Minibinder design against an Actinomycetota cytidine deaminase

The binder covered a stretch of this cytidine deaminase made mostly of loops, with a few helix and strand residues alongside. The surface mixed aromatic and aliphatic side chains with charged groups and exposed backbone. The binder was a 70-residue minibinder that presented two helices to it.

Target sequence: MNEIDWNALRDNAHGAMRHAYAPYSNFPVGAAALVDDNRIVTGCNVENVSYGLGLCAECGLVSNLHSTGGGRLVAFSCCDSRREILMPCGRCRQLLYEFGGADLLVDTATGPRRLAELLPDAFGPDNLDEGRVNNHA

Starting binder sequence: SEKEERLALYRMMLEADFRELYELSAILEAMIKEHGENSVEAAAMRAVIAEIEADVRRTERLIEAERRRQ

A model of the two together, with the target as the first chain:
Amino acid sequence: MNEIDWNALRDNAHGAMRHAYAPYSNFPVGAAALVDDNRIVTGCNVENVSYGLGLCAECGLVSNLHSTGGGRLVAFSCCDSRREILMPCGRCRQLLYEFGGADLLVDTATGPRRLAELLPDAFGPDNLDEGRVNNHA
Amino acid sequence: SEKEERLALYRMMLEADFRELYELSAILEAMIKEHGENSVEAAAMRAVIAEIEADVRRTERLIEAERRRQ
Repeated sequence: MNEIDWNALRDNAHGAMRHAYAPYSNFPVGAAALVDDNRIVTGCNVENVSYGLGLCAECGLVSNLHSTGGGRLVAFSCCDSRREILMPCGRCRQLLYEFGGADLLVDTATGPRRLAELLPDAFGPDNLDEGRVNNHA
Repeated sequence: SEKEERLALYRMMLEADFRELYELSAILEAMIKEHGENSVEAAAMRAVIAEIEADVRRTERLIEAERRRQ
């Protein structure tokens, strides 16, 4: 489990993207993640014009994780139709934290990053070590 | 450097939020056409968009604060 096959994750993310349902935005997205038991789980975005019930690729991915046996996410990659590596949005970074924790490796354009680095500590007056980025400058 | 890496990270986070805003705005337009501008669907989507816009402003403040650091 110490070596991550990022190319396999990126290929699986792109494969999932081709099944996306994005007729309103025309922005299909696919995601893939490595599970701690060596499974690869995938998801794609599914838009919905009614009730605001659209699903991001990450939502589909975590549903796939549990429907195929559960476990914890170790590595994650997400892409668009041009195979550009996409940063998960803030809500999806929080979603992924529940299933992979602080050490989940997230694929980015500048290399893999721990999910903890992508959850900025700007929620309030908490004095955690990383919370000083936003002092009263 | 660490400063440049942190700024690049914040910019990627900002780009993710702008991408989501673009996607949700297109969906909102479809919701308005289908259900009306004053529909429950449109109102719920506007609330989601507003939350992401707040995250954009927070990320912009992180970038500005990082630029001022020595």

All structures and outcomes here were predicted by a model, and none came from an experiment. A script chose the mutations, and each design was compared with the current lead, which at first was the starting binder. Mutations always refer to the binder, and the residues that a binder side chain touched belong to the target.

1. M13Q and R58M changed both helices. Met13, in the first, had packed against the target's Met87, Arg93 and Pro120, and Arg58, in the second, against Phe123. Predicted affinity for this design was compromised, and it was set aside. The model could not place it reliably on the target. A polar amide may have suited the largely greasy site of Met13 poorly, though the two mutations could not be separated.

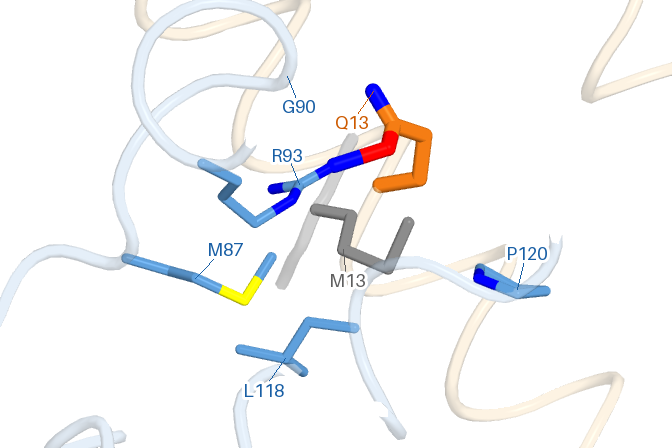
M13Q beside target Met87, Arg93 and Pro120, with the old side chain in gray, the new one in orange and target residues in blue. The close-ups each come from a single predicted structure, whose polar contacts are dashed; a bond that most other predictions lack is treated as absent in the text.

2. E5Q replaced a first-helix glutamate that grazed the target's Arg113, and R61Y replaced a second-helix arginine with no lasting target contact. The pair was a neutral change for predicted binding and was not kept. Gln5 still grazed Arg113 and Tyr61 found no partner, so both positions seemed peripheral. Elsewhere, the binder's Met31 and Ala44 gained packing on target Tyr51, to no evident benefit.

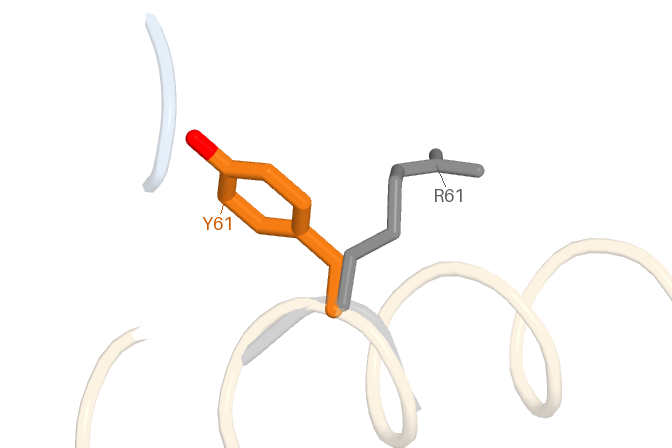
R61Y, with no target residue near enough to be drawn.

3. R58A and R61Q removed two second-helix arginines, of which only Arg58 had touched the target, at Phe123. When they entered the current lead, predicted binding held steady, and the lead stayed. Neither new residue made a stable contact. The packing on Phe123 was apparently dispensable, which pointed to M13Q as the likelier problem in design 1.

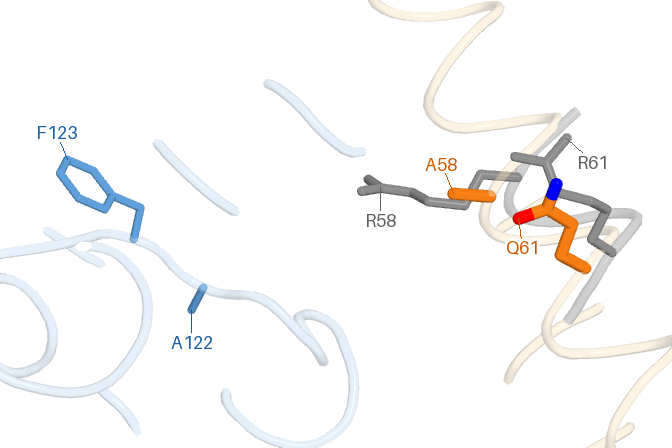
R58A and R61Q near target Ala122 and Phe123.

4. E5Q was paired with L62F. Glu5 had brushed the target's Arg113, and Leu62, in the second helix, had rested on Pro120. With these mutations, binding was expected to stay about the same, and neither was adopted. Gln5 behaved as before, while Phe62 kept Pro120 and also reached Asp121. This edge of the interface seemed to accommodate a ring without rewarding it.

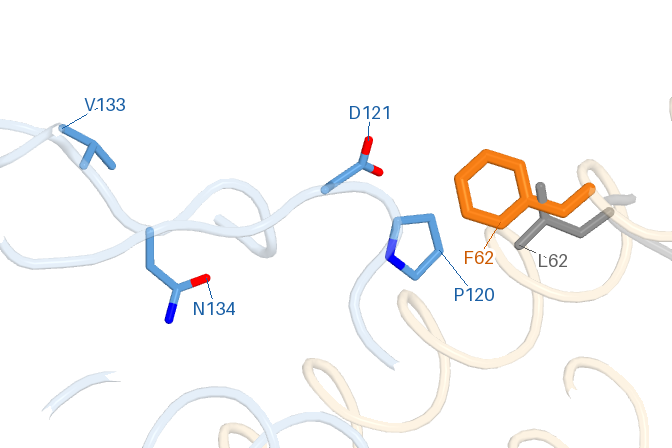
L62F beside target Pro120 and Asp121.

5. A16W put a large indole in place of a first-helix methyl group that had packed on the target's Met87. Due to A16W, the modelled interaction was undermined, and alanine stayed. No trustworthy binding pose emerged. The helix probably ran too close to the target loop here to admit tryptophan.

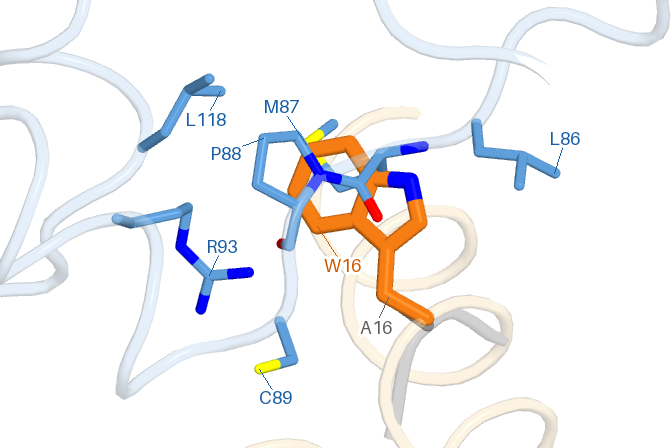
A16W laid onto the earlier design's pose, near target Met87, Pro88 and Cys89.

6. R58W replaced the arginine that had lain against the target's Phe123. Predicted affinity was unaltered, and the mutation was dropped. Trp58 packed on Pro120 and Asp121 instead, and the binder shifted, its Ala44 meeting target Tyr51 while its Met13 left Met87. The gains and losses may have cancelled.

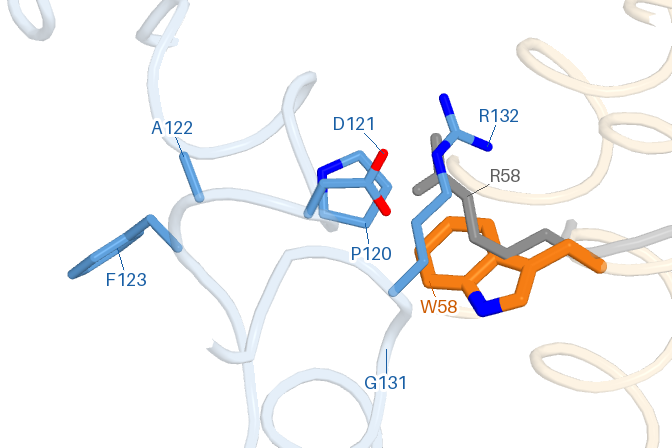
R58W among target Pro120, Asp121 and Phe123.

7. A30I enlarged a first-helix residue resting on the target's Tyr24, and E41G removed a second-helix side chain that had packed on Ser50 and Tyr51. Together they were neutral for predicted binding, and the current lead stood. Ile30 added Val49 to its Tyr24 contact, while Gly41 only skimmed Tyr51 and Gly52. Either neither change mattered much or one offset the other.

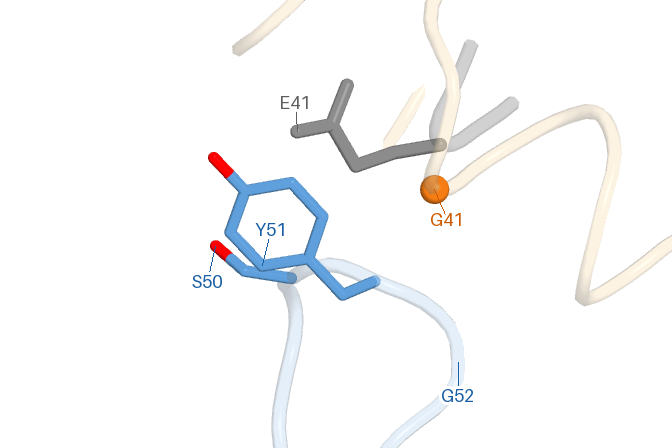
E41G beside target Ser50, Tyr51 and Gly52.

8. A16G and I27N both lay in the first helix, where Ala16 had touched the target's Met87 and Ile27 had touched Glu47. When they were introduced, predicted binding improved, and this design became the current lead. Gly16 lightly touched Met87, Pro88 and Cys89, and Asn27 stayed against Glu47. The binder's Asp17 gained a salt bridge to target Arg93, and its Ala44 packed on Tyr51. Glycine may have let the helix settle closer, and an amide plausibly suited a carboxylate neighbor, but neither was tested alone.

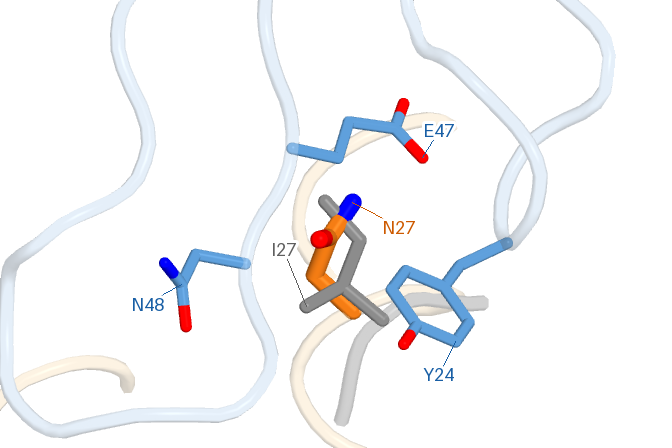
I27N near target Tyr24, Glu47 and Asn48.

9. M13I and A30G altered two first-helix contacts. Met13 had lain against the target's Met87, Arg93, Leu118 and Pro120, and Ala30 against Tyr24. With both in place, binding was predicted to weaken sharply, and they were discarded. The binder's position became uncertain. Branched isoleucine may have lacked methionine's reach and flexibility, while glycine gave up a methyl contact and could have loosened the helix.

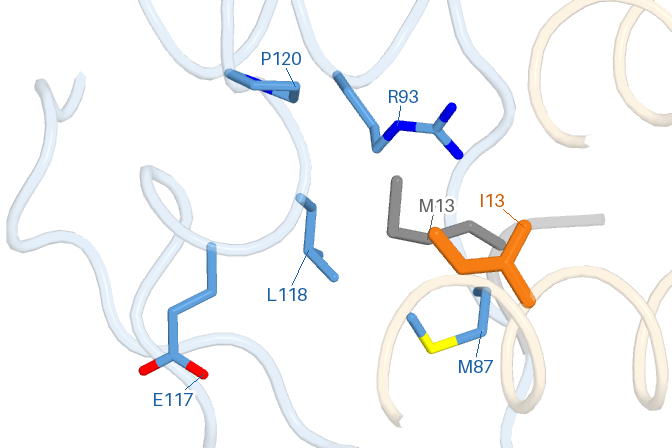
M13I among target Met87, Arg93, Leu118 and Pro120.

10. G16M and H35F changed the middle and end of the first helix. Gly16 had skimmed the target's Met87, Pro88 and Cys89, and His35 had hydrogen bonded to the backbone of Val49. Due to this pair, the modelled interaction was severely undermined, and the lead was retained. No dependable pose was found. Methionine probably crowded the loop, as tryptophan seemed to, and phenylalanine could not supply histidine's hydrogen bond. Either could have been responsible.

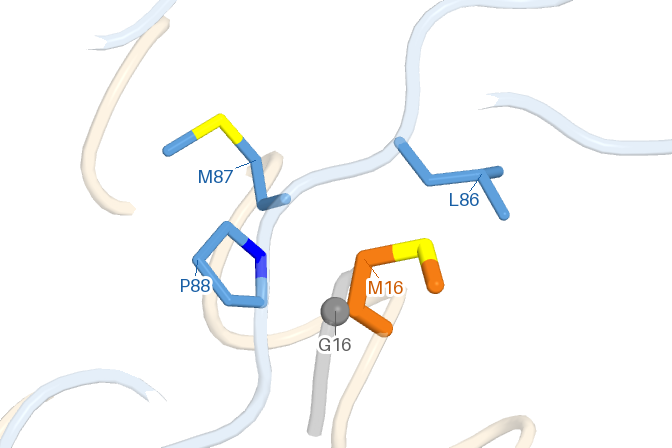
G16M beside target Leu86, Met87 and Pro88.

11. E20Y and E23F swapped two first-helix glutamates for aromatic residues. Glu20 had packed on the target's Cys89, and Glu23 on Ser25. Predicted affinity was compromised, and neither was carried forward. The model did not settle on a complex. Two rigid rings one turn apart may have been too bulky for the space against these loops.

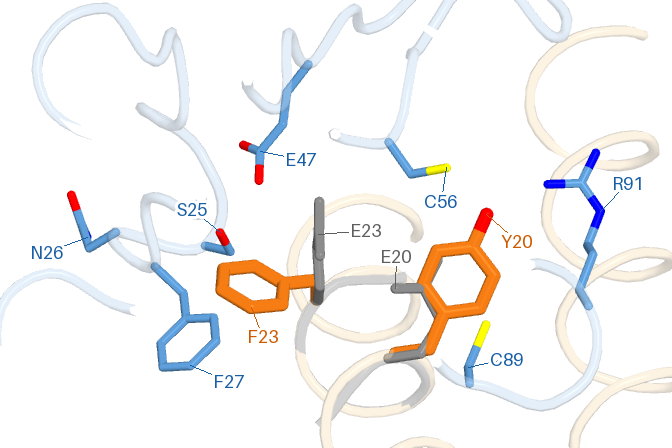
E20Y and E23F laid onto the earlier design's pose, near target Ser25, Phe27 and Cys89.

12. E23I and E41S replaced a glutamate in each helix. Glu23 had touched the target's Ser25, and Glu41 had touched Ser50 and Tyr51. The pair was a large improvement for predicted binding and gave a new lead. Ile23 packed on both Ser25 and Phe27, the binder's Tyr22 joined it on Phe27, and Ser41 sat lightly against Val49, Ser50 and Tyr51. Compact hydrophobic packing on the phenyl ring and less charge near target Glu47 were plausible causes, although the share due to serine was unknown.

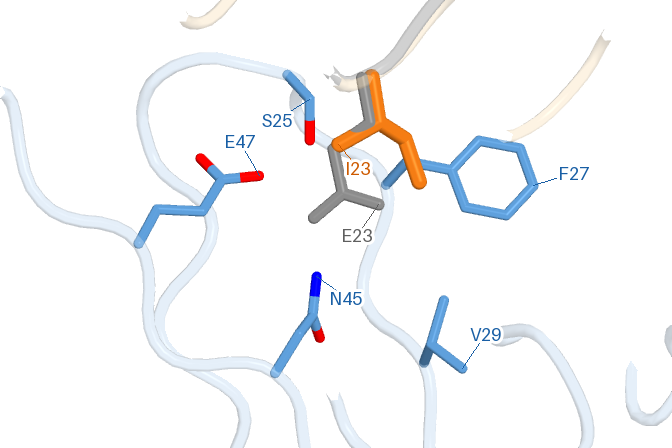
E23I near target Ser25, Phe27 and Glu47.

13. M12Q changed a first-helix methionine that had packed on the target's Thr108 and Thr110. When it entered the current lead, predicted binding held steady, so methionine stayed. Gln12 packed on Met87 and Ala109 and hydrogen bonded to Thr110 and the Ala109 backbone. These bonds may only have repaid the cost of taking an amide out of water.

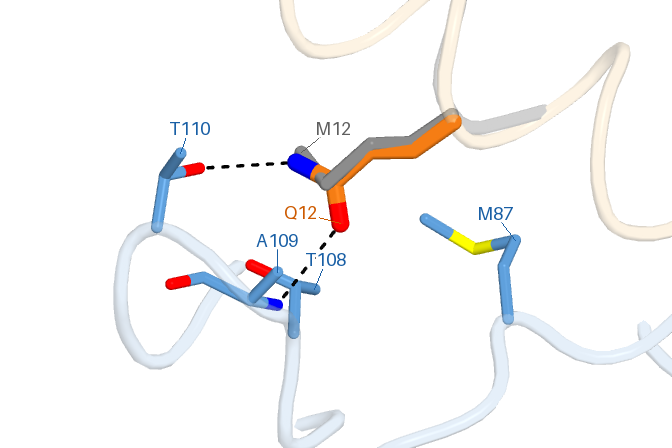
M12Q beside target Met87, Ala109 and Thr110.

14. R19A shortened a first-helix arginine that had packed on the target's Phe27 and Leu86 and hydrogen bonded to the Met87 backbone. With alanine there, binding was expected to stay about the same, and the lead was unchanged. Ala19 kept only Phe27, while the binder's Met12 picked up Ala109. Despite its reach, the arginine apparently contributed little overall.

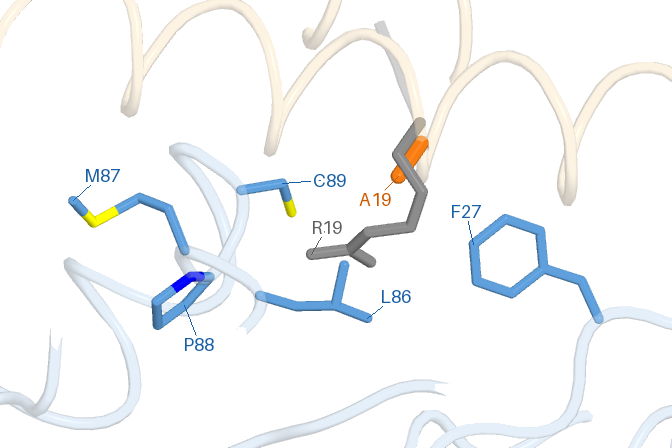
R19A near target Phe27, Leu86 and Met87.

15. I23L and M45L placed a leucine in each helix. Ile23 had packed on the target's Ser25 and Phe27, and Met45 on Tyr51. Due to these mutations, the modelled interaction was undermined, and both were rejected. Leu23 kept the same partners, but Leu45 lost Tyr51. The binder's Tyr22 also left Phe27 and its Asn27 lost a hydrogen bond to Glu47, although Met12 gained Met87. Leucine's different branching may have disturbed its neighbors at 23, or its shorter reach may have mattered at 45.

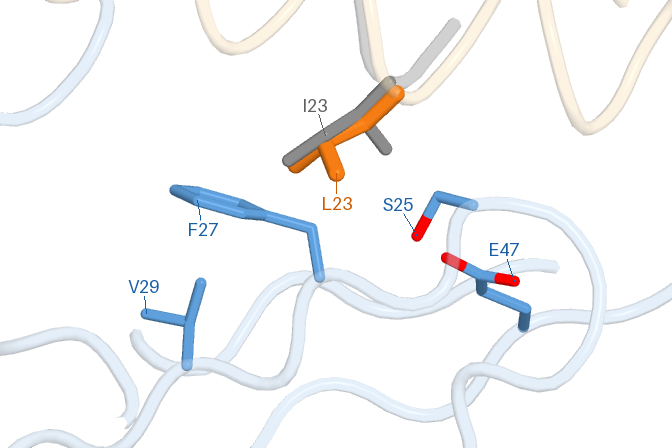
I23L beside target Ser25 and Phe27.

16. M13F and R19V both lay in the first helix. Met13 had contacted the target's Met87, Arg93 and Leu118, while Arg19 had reached Phe27, Leu86 and the Met87 backbone. Predicted affinity was compromised, and the current lead remained. Phe13 lost Met87 and Val19 kept only Phe27. The binder's Leu9 slipped off Glu117, while its Met12 gained Met87. Since alanine had been tolerated at 19, a poorly fitting ring at 13 was the likelier cause, though valine's low helix propensity could have contributed.

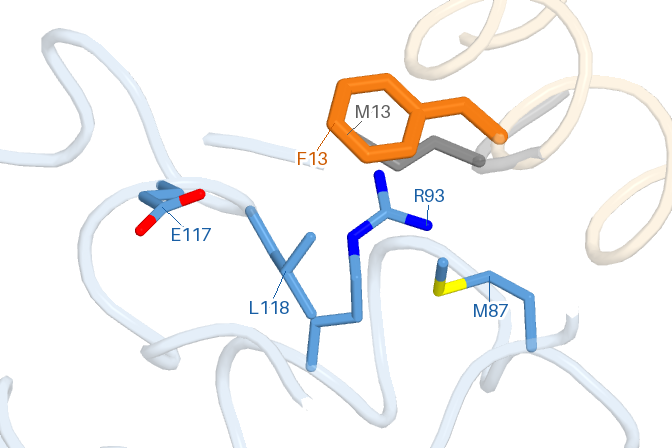
M13F among target Met87, Arg93 and Leu118.

17. L9A trimmed a first-helix leucine that had packed on the target's Arg113, Glu117 and Leu118, and D55P replaced a second-helix aspartate that had formed a salt bridge with Arg93. The pair was neutral for predicted binding and was not kept. Ala9 retained only Glu117, and Pro55 made no lasting contact. The binder's Val48 and Glu51 left target Arg91, and Met13 left Met87. In return, its Glu5 formed a salt bridge with Arg113, and Met12 packed on Arg113 and Met87. These gains may have compensated, but the contacts did not explain why a helix tolerated proline.

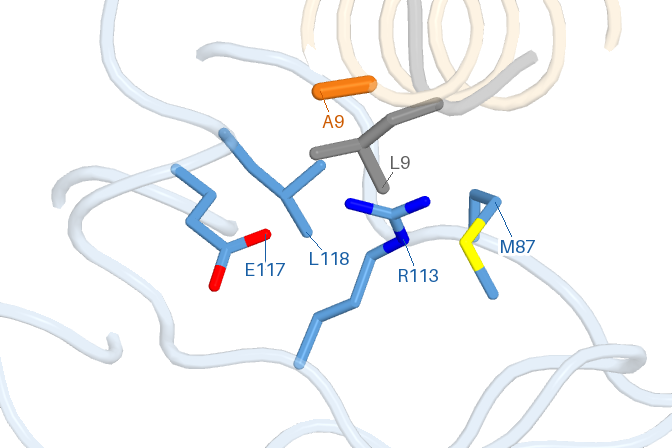
L9A near target Arg113, Glu117 and Leu118.

18. V48I lengthened a second-helix valine that had packed on the target's Tyr51 and Arg91. When it was introduced, predicted binding improved, and the design became the current lead. Ile48 packed on Arg91 alone. The extra carbon may have fitted more snugly along the aliphatic part of the arginine, but no new contact accounted for the gain.

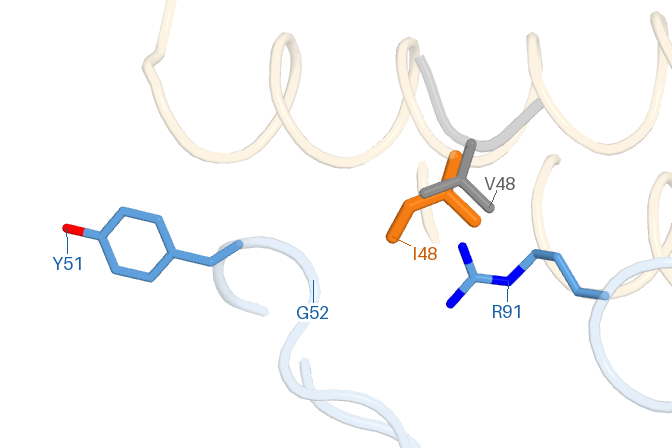
V48I near target Tyr51, Gly52 and Arg91.

19. M12Q was paired with N27V in the first helix. Met12 had packed on the target's Met87 and Thr108, and Asn27 had both packed on and hydrogen bonded to Glu47. With these mutations, binding was predicted to weaken, and they were dropped. Gln12 repeated its contacts from design 13, while Val27 touched Glu47 with no hydrogen bond. The binder's Val40 lost Tyr51, and its Ile52 lost Cys89. As M12Q alone had been neutral in the previous lead, losing the amide at 27 was the likelier cause.

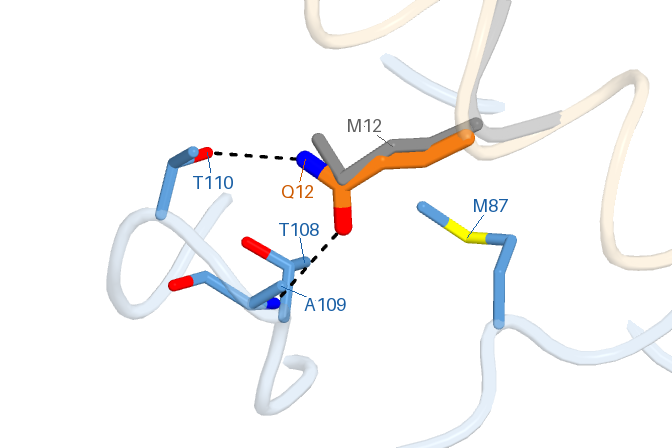
M12Q near target Met87, Thr108, Ala109 and Thr110.

The best design overall was design 18, which carried A16G, E23I, I27N, E41S and V48I. It was predicted to bind far better than the starting binder, with a confidently modelled interface.

Final binder sequence: SEKEERLALYRMMLEGDFRELYILSANLEAMIKEHGENSVSAAAMRAIIAEIEADVRRTERLIEAERRRQ

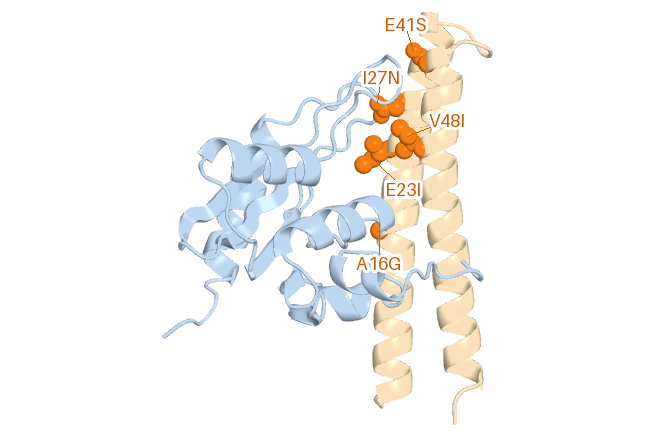
The whole final complex, with the target in pale blue, the binder in pale orange and side chains that differ from the start as orange spheres.

For this target, the predictions favored a first helix lying close against the loops. They preferred flexible methionine at binder position 13, against target Met87, Arg93 and Leu118, and a minimal residue at 16. They also favored isoleucine at 23 on target Phe27 and a hydrogen bond donor such as asparagine at 27 for Glu47. In the second helix they favored a small serine at 41, which in the final model hydrogen bonded to the target's Tyr51 backbone, and isoleucine at 48 against Arg91. Of these preferred residues, only Ile48 was introduced alone, so the others were less certain.

The final model also had the binder's His35 hydrogen bonded to target Val49 and Ser50, its Asp17 and Asp55 paired with Arg93, and its Glu51 paired with Arg91, although a design lacking Asp55 fared no worse. Binder positions 5, 12, 19, 58, 61 and 62 accepted some substitutions with no predicted gain. The predictions argued against bulk at 16, replacing Met13, aromatic rings at both 20 and 23, leucines at both 23 and 45, and a nonpolar residue at 27.